Student: A methionine sits in a loop of this target, beside a helix with exposed hydrophobic side chains. The target belongs to the bacterial microcompartments protein family, and the binder is an antibody Fv.

Target: MATQAIGILETKGLIALVQGTDAMLKSANVEVAGPMTGVGSALVSVTIRGDVAAVKAAIETGADSASQHGEVVSAHVIARPHEDTETIIPHSQAAAKPAAKRSAK

Starting design: VH: EVQLVQSGAEVKKPGSSVKVSCKASGGDFNIDLFSWVRQAPGQGLEWMGGIIQLLEFMNYAQKFQGRVTITADESTSTAYMELSSLRSEDTAVYYCARFSTKDFGGDIWGQGTLVTVSS VL: NFMLTQPHSVSESPGKTVTISCTRSSGDIDDDYIYWYQQRPGSAPTTVIYRDDELASGVPDRFSGSIDSSSNSASLTISGLKTEDEADYYCQSELEDELYLVFGGGTKLTVL

Computed backbone of the complex, before any changes:
Amino acid sequence: MATQAIGILETKGLIALVQGTDAMLKSANVEVAGPMTGVGSALVSVTIRGDVAAVKAAIETGADSASQHGEVVSAHVIARPHEDTETIIPHSQAAAKPAAKRSAK
Amino acid sequence: EVQLVQSGAEVKKPGSSVKVSCKASGGDFNIDLFSWVRQAPGQGLEWMGGIIQLLEFMNYAQKFQGRVTITADESTSTAYMELSSLRSEDTAVYYCARFSTKDFGGDIWGQGTLVTVSS
Amino acid sequence: NFMLTQPHSVSESPGKTVTISCTRSSGDIDDDYIYWYQQRPGSAPTTVIYRDDELASGVPDRFSGSIDSSSNSASLTISGLKTEDEADYYCQSELEDELYLVFGGGTKLTVL
């Protein structure tokens, strides 16, 4: 069976996330893949799914729209999630540090 | 112009439930943030919970966790708040309030719904 | 979790200036936006200040909001007081990443 691609948009605050998500759903044939999640440190994220071309187009549009309403922390596409979970990431892509909470401003 | 119109006053017996509706006209229902706030006679404002329909996300004040359910129906542009196991202390005016993610001019409030709980 | 504390009542004469305080009990007042609402008897609340210091549409510019990090508080200031300003005033903190609101206890403003 074909596996759908996943897009993940992460923002500081709900307003940017709502605006980015609305833009994603209106601009491409994608759907929300579950409720919004909080990831701590004032960060919130949404996951979308669809075919890889739709997810890539949606994430680009959604990140652009969200950035007009607040800070976009990350935006990425996982084209084949099953195969990506076992891949060892090259040493040049070390994990990013967690974002600071709003209080660090 | 956004307007919020709430369902009419209700009289309820202790132990029953009430479901208050809040119909929005104007605005963008899916991306708007809807909150429910109550005010007992002579008392202050008390937040109960809220919903963002687009994100399928609801949250509730700890005091009401387990008794309140907040839902929304996009097809009718209507938010709902249901409070169960009613008691006399739940007698209050129940407000819905909407916060626009496109328009930062402040919240718009419904007219309020009086719920009276008496034996 | 935290509380927002307001004076129970304040009073002042027409034409004067009044300030209503809103003190956060724990955490930093700068962490979350503060809103201010006006409520007249028998009416729904209306927003006067949003996001700390932004004036809501249709609200006279003699209303203003401010944040004082050193006292961990927010303030609503009304200059040139008018009798029509007599109302209850509530501050409210928005925890944006949780869809969670905290209201202050409210302040009754009397214009003598």
């Amino acid at each position: 069976m074909a596996t759908q691609a996943i897009g993940i948009l992460e923002t500081k605050g709900l307003i940017a996330l709502v605006q980015g998500t609305d833009a994603m759903l209106k601009s491409a044939n994608v759907e929300v893949a579950g409720p919004m999640t909080g990831v701590g440190s004032a960060l919130v994220s949404v996951t979308i799914r669809g075919d890889v071309a739709a997810v890539k187009a949606a994430i680009e549009t959604g990140a652009d729209s969200a950035s007009q309403h607040g800070e976009v922390v990350s935006a990425h596409v996982i084209a084949r999630p099953h195969e990506d979970t076992e891949t060892i990431i090259p040493h040049s892509q070390a994990a990013a540090k967690p974002a600071a909470k709003r209080s660090a401003k | 112009e956004v307007q919020l119109v709430q369902s009419g006053a209700e009289v309820k017996k202790p132990g029953s439930s009430v479901k208050v509706s809040c119909k929005a006209s104007g605005g963008d229902f899916n991306i708007d943030l809807f909150s429910w706030v109550r005010q007992a006679p002579g008392q202050g404002l008390e937040w109960m919970g809220g919903i963002i329909q687009l994100l399928e996300f609801m949250n509730y004040a700890q005091k009401f966790q387990g008794r309140v359910t907040i839902t929304a129906d996009e097809s009718t542009s209507t938010a709902y708040m249901e409070l169960s196991s009613l008691r006399s202390e739940d007698t209050a005016v129940y407000y819905c309030a909407r916060f626009s993610t496109k328009d930062f001019g402040g919240d718009i409030w419904g007219q309020g719904t009086l719920v009276t709980v008496s034996s | 979790n935290f509380m927002l504390t307001q004076p129970h009542s304040v009073s002042e004469s027409p034409g004067k200036t009044v300030t209503i305080s809103c003190t956060r009990s724990s955490g930093d007042i700068d962490d979350d936006y503060i809103y201010w609402y006006q409520q007249r008897p028998g009416s729904a609340p209306t927003t006067v200040i949003y996001r700390d210091d932004e004036l809501a549409s249709g609200v006279p510019d003699r209303f203003s909001g401010s944040i004082d990090s050193s006292s961990n508080s927010a303030s609503l200031t009304i200059s040139g007081l008018k009798t029509e300003d007599e109302a209850d005033y509530y501050c409210q903190s928005e925890l944006e990443d949780e869809l969670y609101l905290v209201f202050g206890g409210g302040t009754k403003l009397t214009v003598l």

How does the antibody meet that methionine?

Tutor: Every structure and outcome here is a computed prediction, with no binding measurements behind it. Numbering runs sequentially along each chain, without an antibody scheme. Heavy-chain Leu55 and Phe57 lie against that residue, target Met36, and Leu55 also pairs with it through a backbone hydrogen bond. Heavy-chain Ile31, Ile52, Leu54, Thr101 and Phe104 cover the neighbouring helix. This design begins as the current lead.

Student: Does combining heavy-chain Phe34Tyr and Leu55Ile with light-chain Asp32Glu make it a weaker binder?

Tutor: Yes, it is predicted to be weaker. Heavy-chain Ile55 keeps the backbone bond but loses target Leu17, perhaps because isoleucine branches closer to the backbone. Heavy-chain residue 34 makes no lasting contact either way. Light-chain Glu32 only grazes the target, and its neighbour Asp31 loses a hydrogen bond to target Arg102.

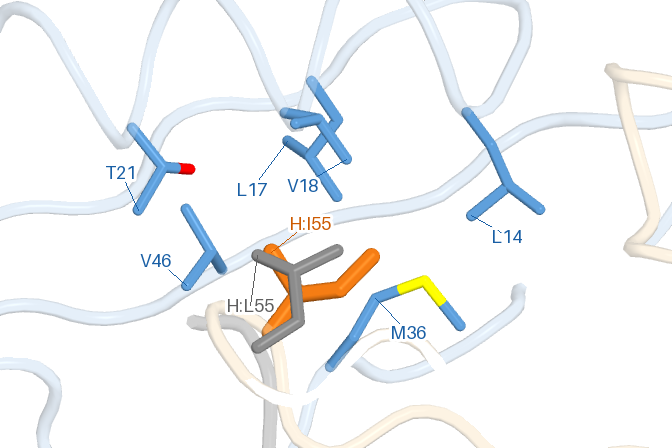
Heavy-chain Leu55Ile, with the old side chain gray, the new one orange, and target residues including Leu17 and Met36 blue. Throughout, dashed lines are the polar contacts of just the one model drawn; a bond that most other predictions lack is treated as absent in the text.

Student: Consider heavy-chain Leu33Asn, Leu55Gly and Thr101Arg. Do they raise, lower or preserve binding?

Tutor: They lower predicted binding sharply. The mutant cannot be placed reliably, so its contacts are unknown. Plausibly, glycine empties the hydrophobic spot beside target Met36, while arginine crowds the place where threonine bonds to target Gln19.

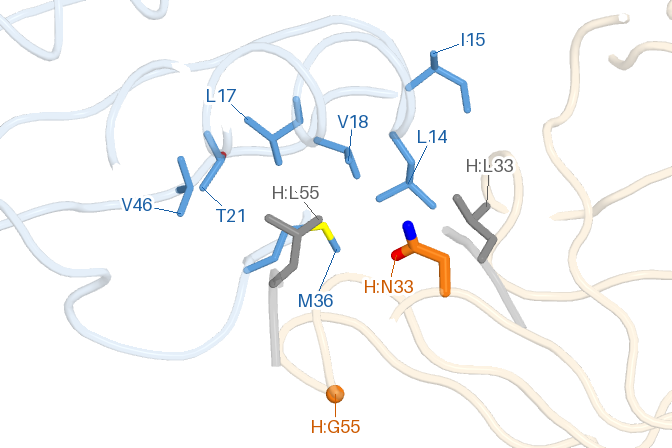
Heavy-chain Leu55Gly and Leu33Asn, laid onto the earlier pose near target Leu17, Val18 and Met36.

Student: Choose one label for heavy-chain Leu55Met, Glu56Val and Phe104Thr: beneficial, detrimental or neutral.

Tutor: Detrimental, as modelled. Heavy-chain Met55 keeps leucine's contacts and adds target Val46, but heavy-chain Val56 only brushes target Pro35, and heavy-chain Thr104 gives up the ring's contact with target Ile15. Those losses may outweigh the gain.

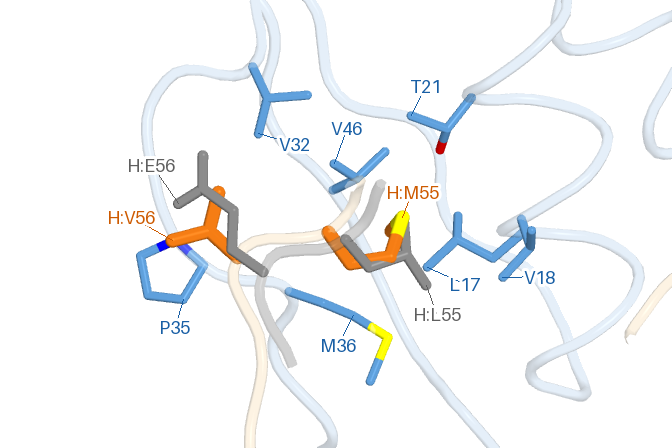
Heavy-chain Leu55Met and Glu56Val near target Pro35, Met36 and Val46.

Student: Would heavy-chain Ile31Gln, Leu33Asn and Leu54Ile hurt the binder's grip?

Tutor: Yes, they are expected to weaken it. Heavy-chain residues 31 and 54 both lose target Val18, and heavy-chain Asp28 loses its salt bridge to target Lys26. Heavy-chain Asn33 stays out of contact. Polar glutamine may cover a valine poorly, though no single change can be blamed.

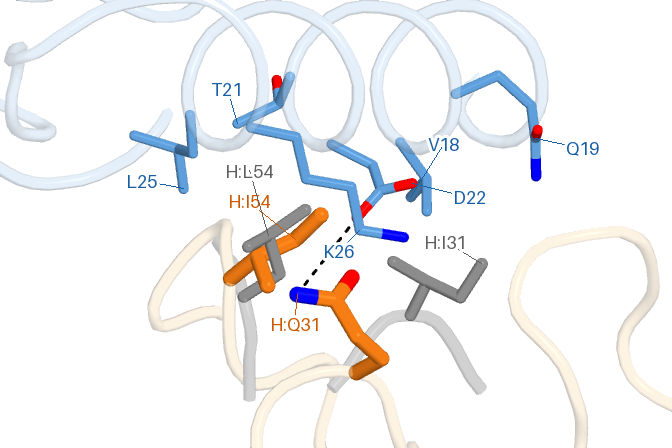
Heavy-chain Leu54Ile and Ile31Gln near target Val18, Asp22 and Lys26.

Student: Following heavy-chain Asp28Ile and Leu54Gln with light-chain Asp97Glu, how does the binder compare with the current lead?

Tutor: It is predicted to bind far worse, and no trustworthy arrangement emerges. The changes remove the charge paired with target Lys26 and put a polar group where leucine covers target Val18 and Leu25. Either could matter, as could the longer acid beside target Ala42.

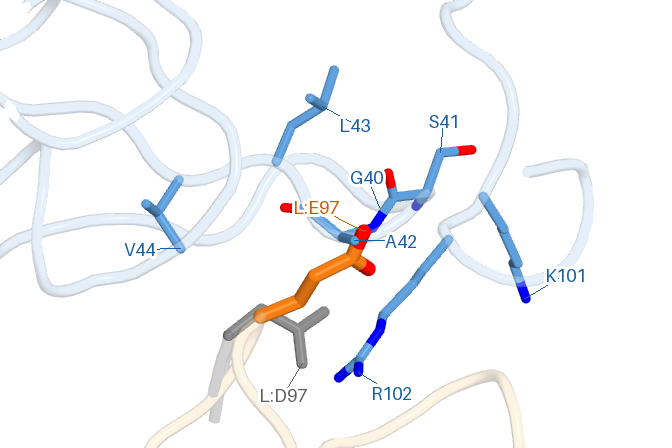
Light-chain Asp97Glu, laid onto the earlier pose near target Ser41 and Ala42.

Student: Does light-chain Leu99Arg make this a weaker binder?

Tutor: No, predicted binding is essentially unchanged. Leucine only skims target Leu14. Arginine extends toward target Ser41 and Ala42 but finds no firm partner, so little seems to be gained or lost. The change is not kept.

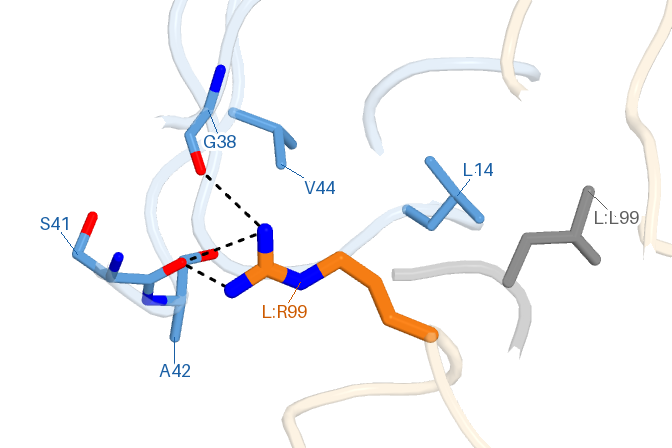
Light-chain Leu99Arg near target Leu14, Ser41 and Ala42.

Student: Take heavy-chain Leu55Val with light-chain Asp30Tyr and Asp97Ile. Is binding raised, lowered or preserved?

Tutor: Lowered, in the prediction. Heavy-chain Val55 loses target Leu17, Val18 and the backbone bond to Met36, suggesting that valine is too short. Light-chain Ile97 adds a contact with target Gly13, while light-chain Tyr30 finds no lasting partner.

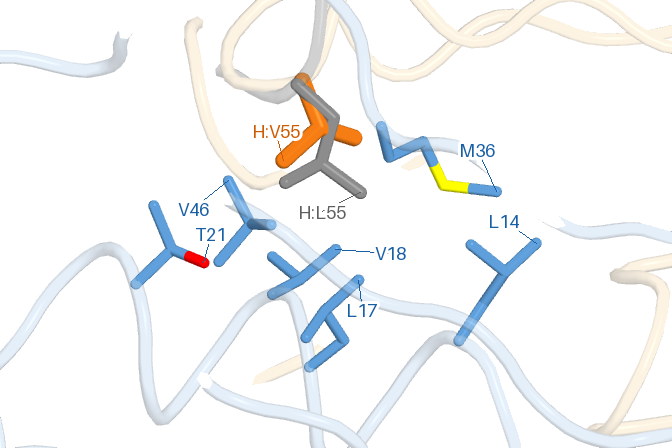
Heavy-chain Leu55Val near target Leu17, Val18 and Met36.

Student: Which label fits light-chain Asp31Asn: beneficial, detrimental or neutral?

Tutor: Neutral, as computed. A backbone hydrogen bond to target Arg102 gives way to a faint touch on target Lys101. That bond apparently contributes little, and the current lead stays.

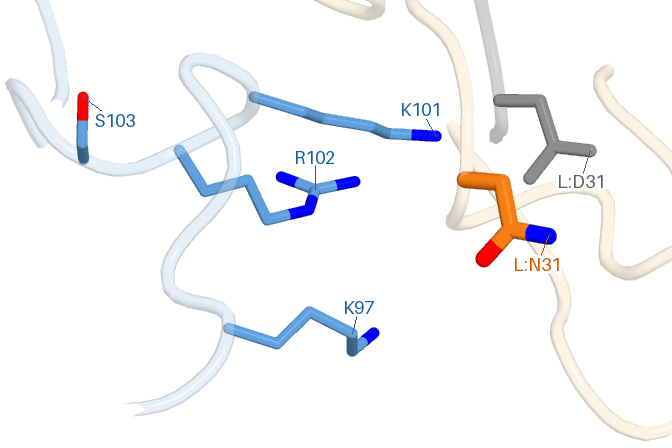
Light-chain Asp31Asn near target Lys101 and Arg102.

Student: Would heavy-chain Asp28Tyr with light-chain Asp30Ile and Asp31Met hurt the grip?

Tutor: Yes, modelled binding weakens. Heavy-chain Tyr28 cannot keep the salt bridge to target Lys26. Light-chain Met31 rests against target Arg102 without the hydrogen bond, and light-chain Ile30 makes only glancing contact. Removing acids near these basic residues may cost electrostatic attraction.

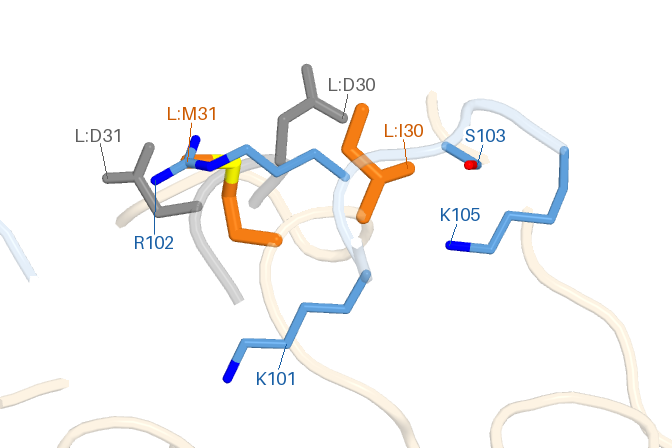
Light-chain Asp31Met and Asp30Ile near target Lys101 and Arg102.

Student: After heavy-chain Leu54Gly, Phe57Leu and Thr101Asp, how does the mutant compare with the current lead?

Tutor: Its predicted binding is far worse, with no dependable pose to inspect. I would infer that the smaller side chains uncover the target's helix and Met36, and that aspartate's charge is unwelcome beside target Ile15 and Val18.

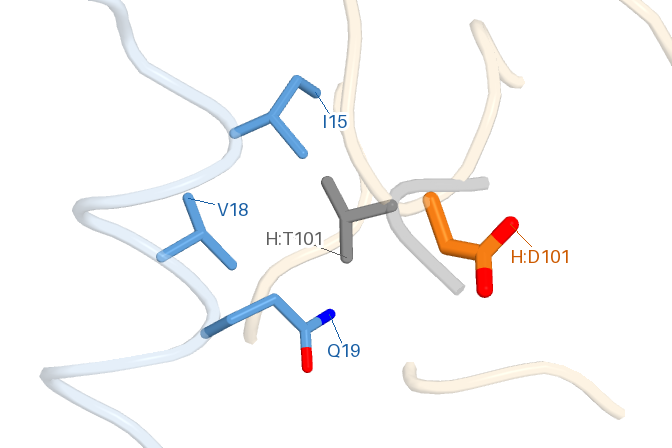
Heavy-chain Thr101Asp, laid onto the earlier pose near target Ile15, Val18 and Gln19.

Student: Does light-chain Tyr33Asp weaken the binder?

Tutor: No, computed binding is about the same. Tyrosine has no stable contact, whereas aspartate forms a salt bridge with target Lys105. Meanwhile, light-chain Asp31 loses its bond to target Arg102. Salt bridges often yield little because both charges must shed water, which may apply here. The change is set aside.

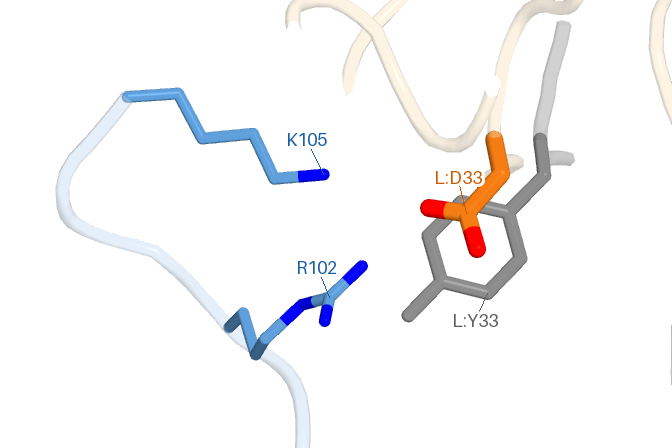
Light-chain Tyr33Asp near target Arg102 and Lys105.

Student: Consider light-chain Asp30Gly. Does it raise, lower or preserve binding?

Tutor: It preserves predicted binding. The aspartate's slight touch on target Arg102 disappears, the pose shifts, and light-chain Asp31 again loses its hydrogen bond. This edge seems tolerant. The starting design remains the current lead.

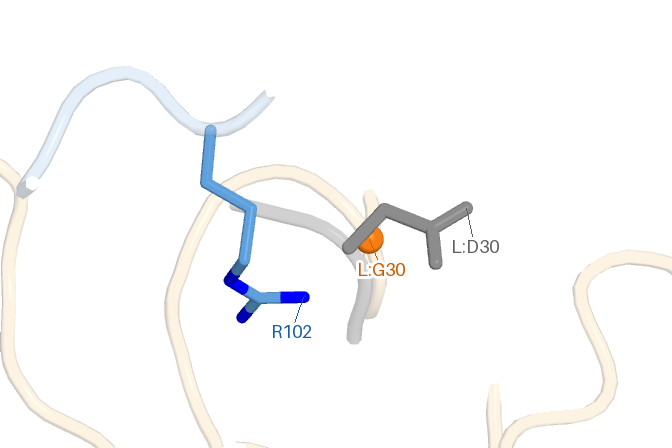
Light-chain Asp30Gly near target Arg102.

Student: Are heavy-chain Leu55Ile, Phe99Glu and Thr101Met together beneficial, detrimental or neutral?

Tutor: Detrimental, by prediction. The binder shifts, and heavy-chain Ile55 loses target Leu17, Val18 and the backbone bond to Met36. Heavy-chain Met101 keeps target Ile15 and its own backbone bond to Gln19, but loses Val18 and threonine's side-chain bond. Heavy-chain residue 99 has no firm contact before or after, so any effect there is probably indirect.

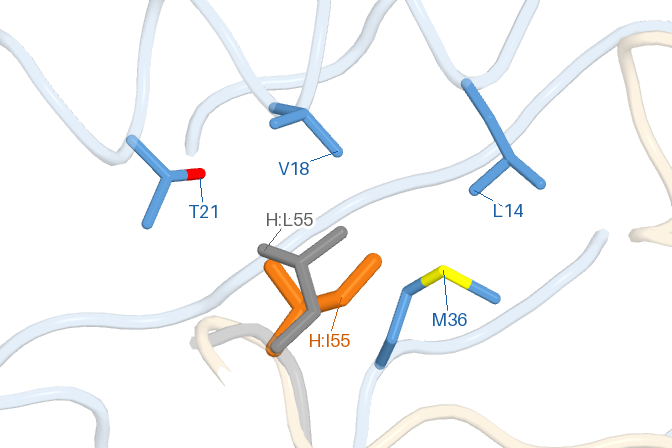
Heavy-chain Leu55Ile near target Val18, Thr21 and Met36, with the old binder laid onto the new pose.

Student: Would light-chain Glu98Pro hurt the binder's grip?

Tutor: No, it is predicted to improve it. Glutamate hardly reaches target Leu14, whereas proline settles against target Met36. Nearby, light-chain Glu96 gains a salt bridge with target Arg102. Proline restricts the backbone, so it may hold this loop in a useful shape besides offering a nonpolar surface. This mutant becomes the current lead.

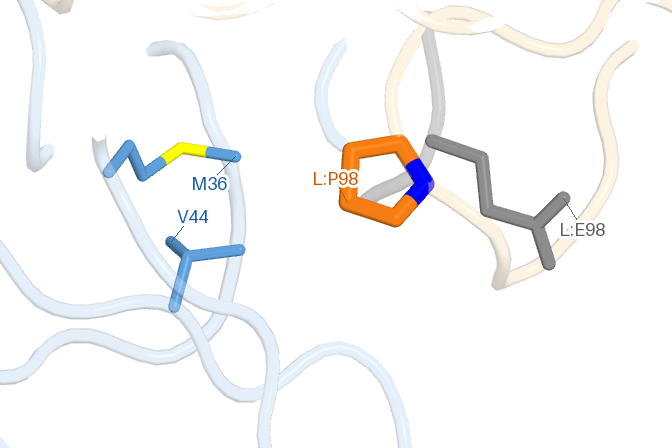
Light-chain Glu98Pro near target Met36 and Val44.

Student: Following heavy-chain Phe57Leu, how does the binder compare with the current lead?

Tutor: It binds worse in the model. Leucine meets target Leu14 instead of Met36, and the pose moves. Heavy-chain Leu55 also loses target Leu17 and Met36, backbone bond included. Since this change comes alone, it suggests that the aromatic ring helps seat the whole loop.

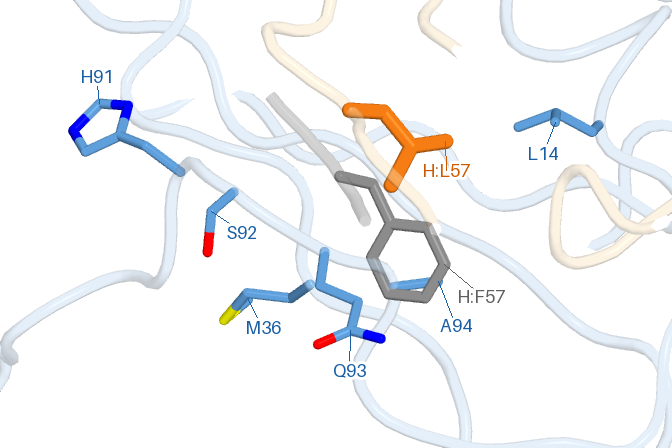
Heavy-chain Phe57Leu near target Leu14 and Met36.

Student: Do heavy-chain Ile31Thr, Leu54Ile and Glu56Leu make a weaker binder?

Tutor: No, a stronger one is predicted. Heavy-chain Leu56 keeps glutamate's contacts with target Val32 and Pro35 and adds Gly34, a nonpolar stretch that plausibly prefers an uncharged partner. Heavy-chain Ile54 trades target Val18 for Leu25, while heavy-chain Thr31 still covers target Val18 and Asp22. Light-chain Pro98 loses its contact with target Met36. The credit cannot be divided, and all three changes join the current lead.

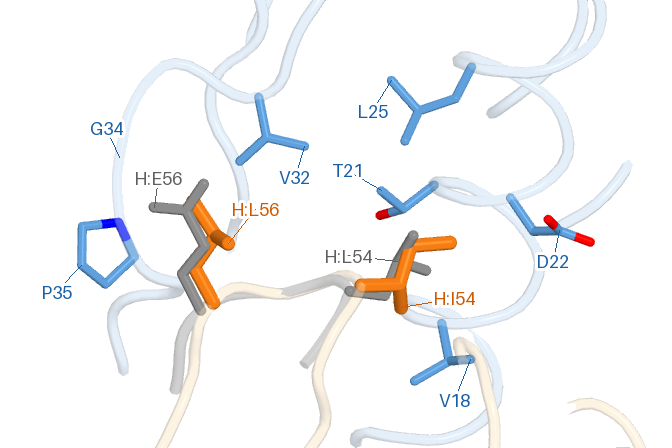
Heavy-chain Leu54Ile and Glu56Leu near target Leu25, Val32, Gly34 and Pro35.

Student: Consider heavy-chain Thr101Met with light-chain Tyr33Phe and Glu94Asp. Do they raise, lower or preserve binding?

Tutor: They raise predicted binding. Where glutamate has no lasting contact, light-chain Asp94 hydrogen-bonds to target Ser103 and the backbone of Ala104 and Lys105, perhaps securing the target's tail. Light-chain residue 33 moves from target Lys105 to Lys101. Heavy-chain Met101 gives up the side-chain bond to target Gln19 but adds Leu14 to Ile15 and Val18. That methionine also appears in an earlier losing mutant, so its own worth is unclear. All three changes are carried forward.

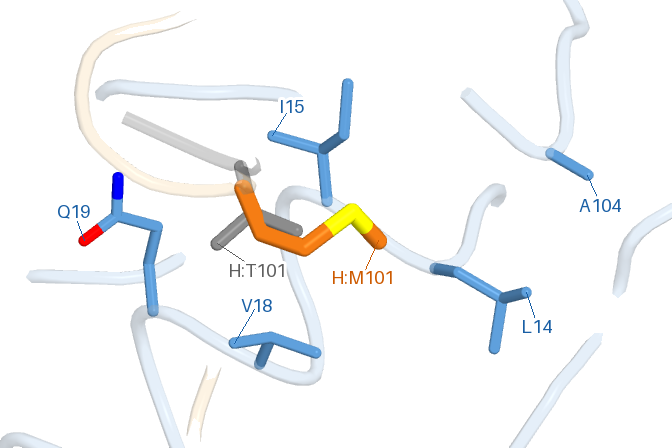
Heavy-chain Thr101Met near target Leu14, Ile15, Val18 and Gln19.

Student: Choose one label for heavy-chain Thr31His: beneficial, detrimental or neutral.

Tutor: Detrimental, as computed. Histidine keeps the contacts with target Val18 and Asp22 and even adds a hydrogen bond to Asp22, so the contacts do not explain the result. Threonine stays.

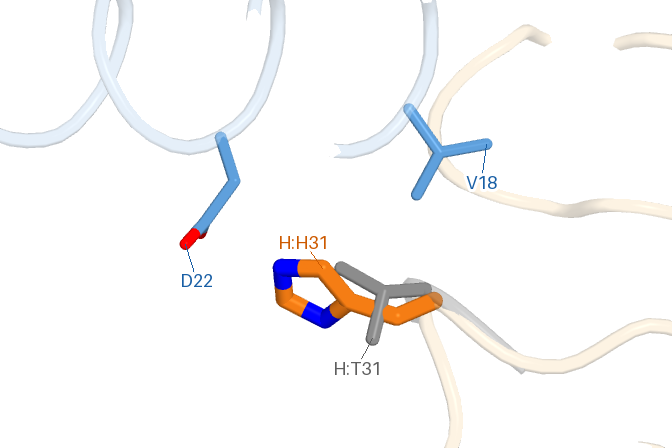
Heavy-chain Thr31His near target Val18 and Asp22.

Student: Which design is best overall?

Tutor: The one carrying heavy-chain Ile31Thr, Leu54Ile, Glu56Leu and Thr101Met with light-chain Tyr33Phe, Glu94Asp and Glu98Pro. It is predicted to bind far better than the start, with a confidently modelled interface.

Final design: VH: EVQLVQSGAEVKKPGSSVKVSCKASGGDFNTDLFSWVRQAPGQGLEWMGGIIQILLFMNYAQKFQGRVTITADESTSTAYMELSSLRSEDTAVYYCARFSMKDFGGDIWGQGTLVTVSS VL: NFMLTQPHSVSESPGKTVTISCTRSSGDIDDDFIYWYQQRPGSAPTTVIYRDDELASGVPDRFSGSIDSSSNSASLTISGLKTEDEADYYCQSDLEDPLYLVFGGGTKLTVL

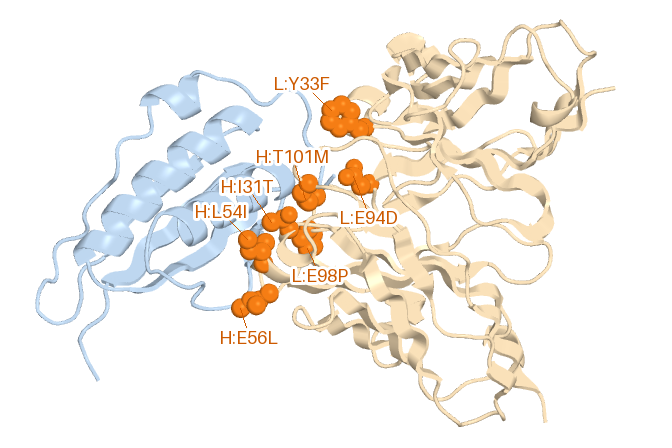
The whole final complex, with the target pale blue, the binder pale orange and the side chains that differ from the start as orange spheres.

Student: So what does this target want from a binder?

Tutor: The predictions favor hydrophobic cover over target Met36 and the helix around Val18. Heavy-chain Leu55 spans both and supplies a backbone bond, apparently supported by an aromatic ring at heavy-chain 57. Every mutant replacing that leucine fares worse, though always alongside other changes. Around this core, the favored combination has nonpolar side chains at heavy-chain 52, 54, 56, 101 and 104, and a compact threonine at heavy-chain 31.

In the light chain, the predictions favor proline at 98 and, as part of a combination, a short acid at 94 that bonds to the target's basic tail. Single changes at light-chain 30, 31, 33 and 99 make little difference in the starting design.

They disfavor leucine at heavy-chain 57 and histidine at heavy-chain 31. The largest predicted losses come from combinations that put glycine, glutamine or a charge into the hydrophobic contacts at heavy-chain 54, 55 or 101. An extra hydrogen bond or salt bridge alone does not assure better predicted binding.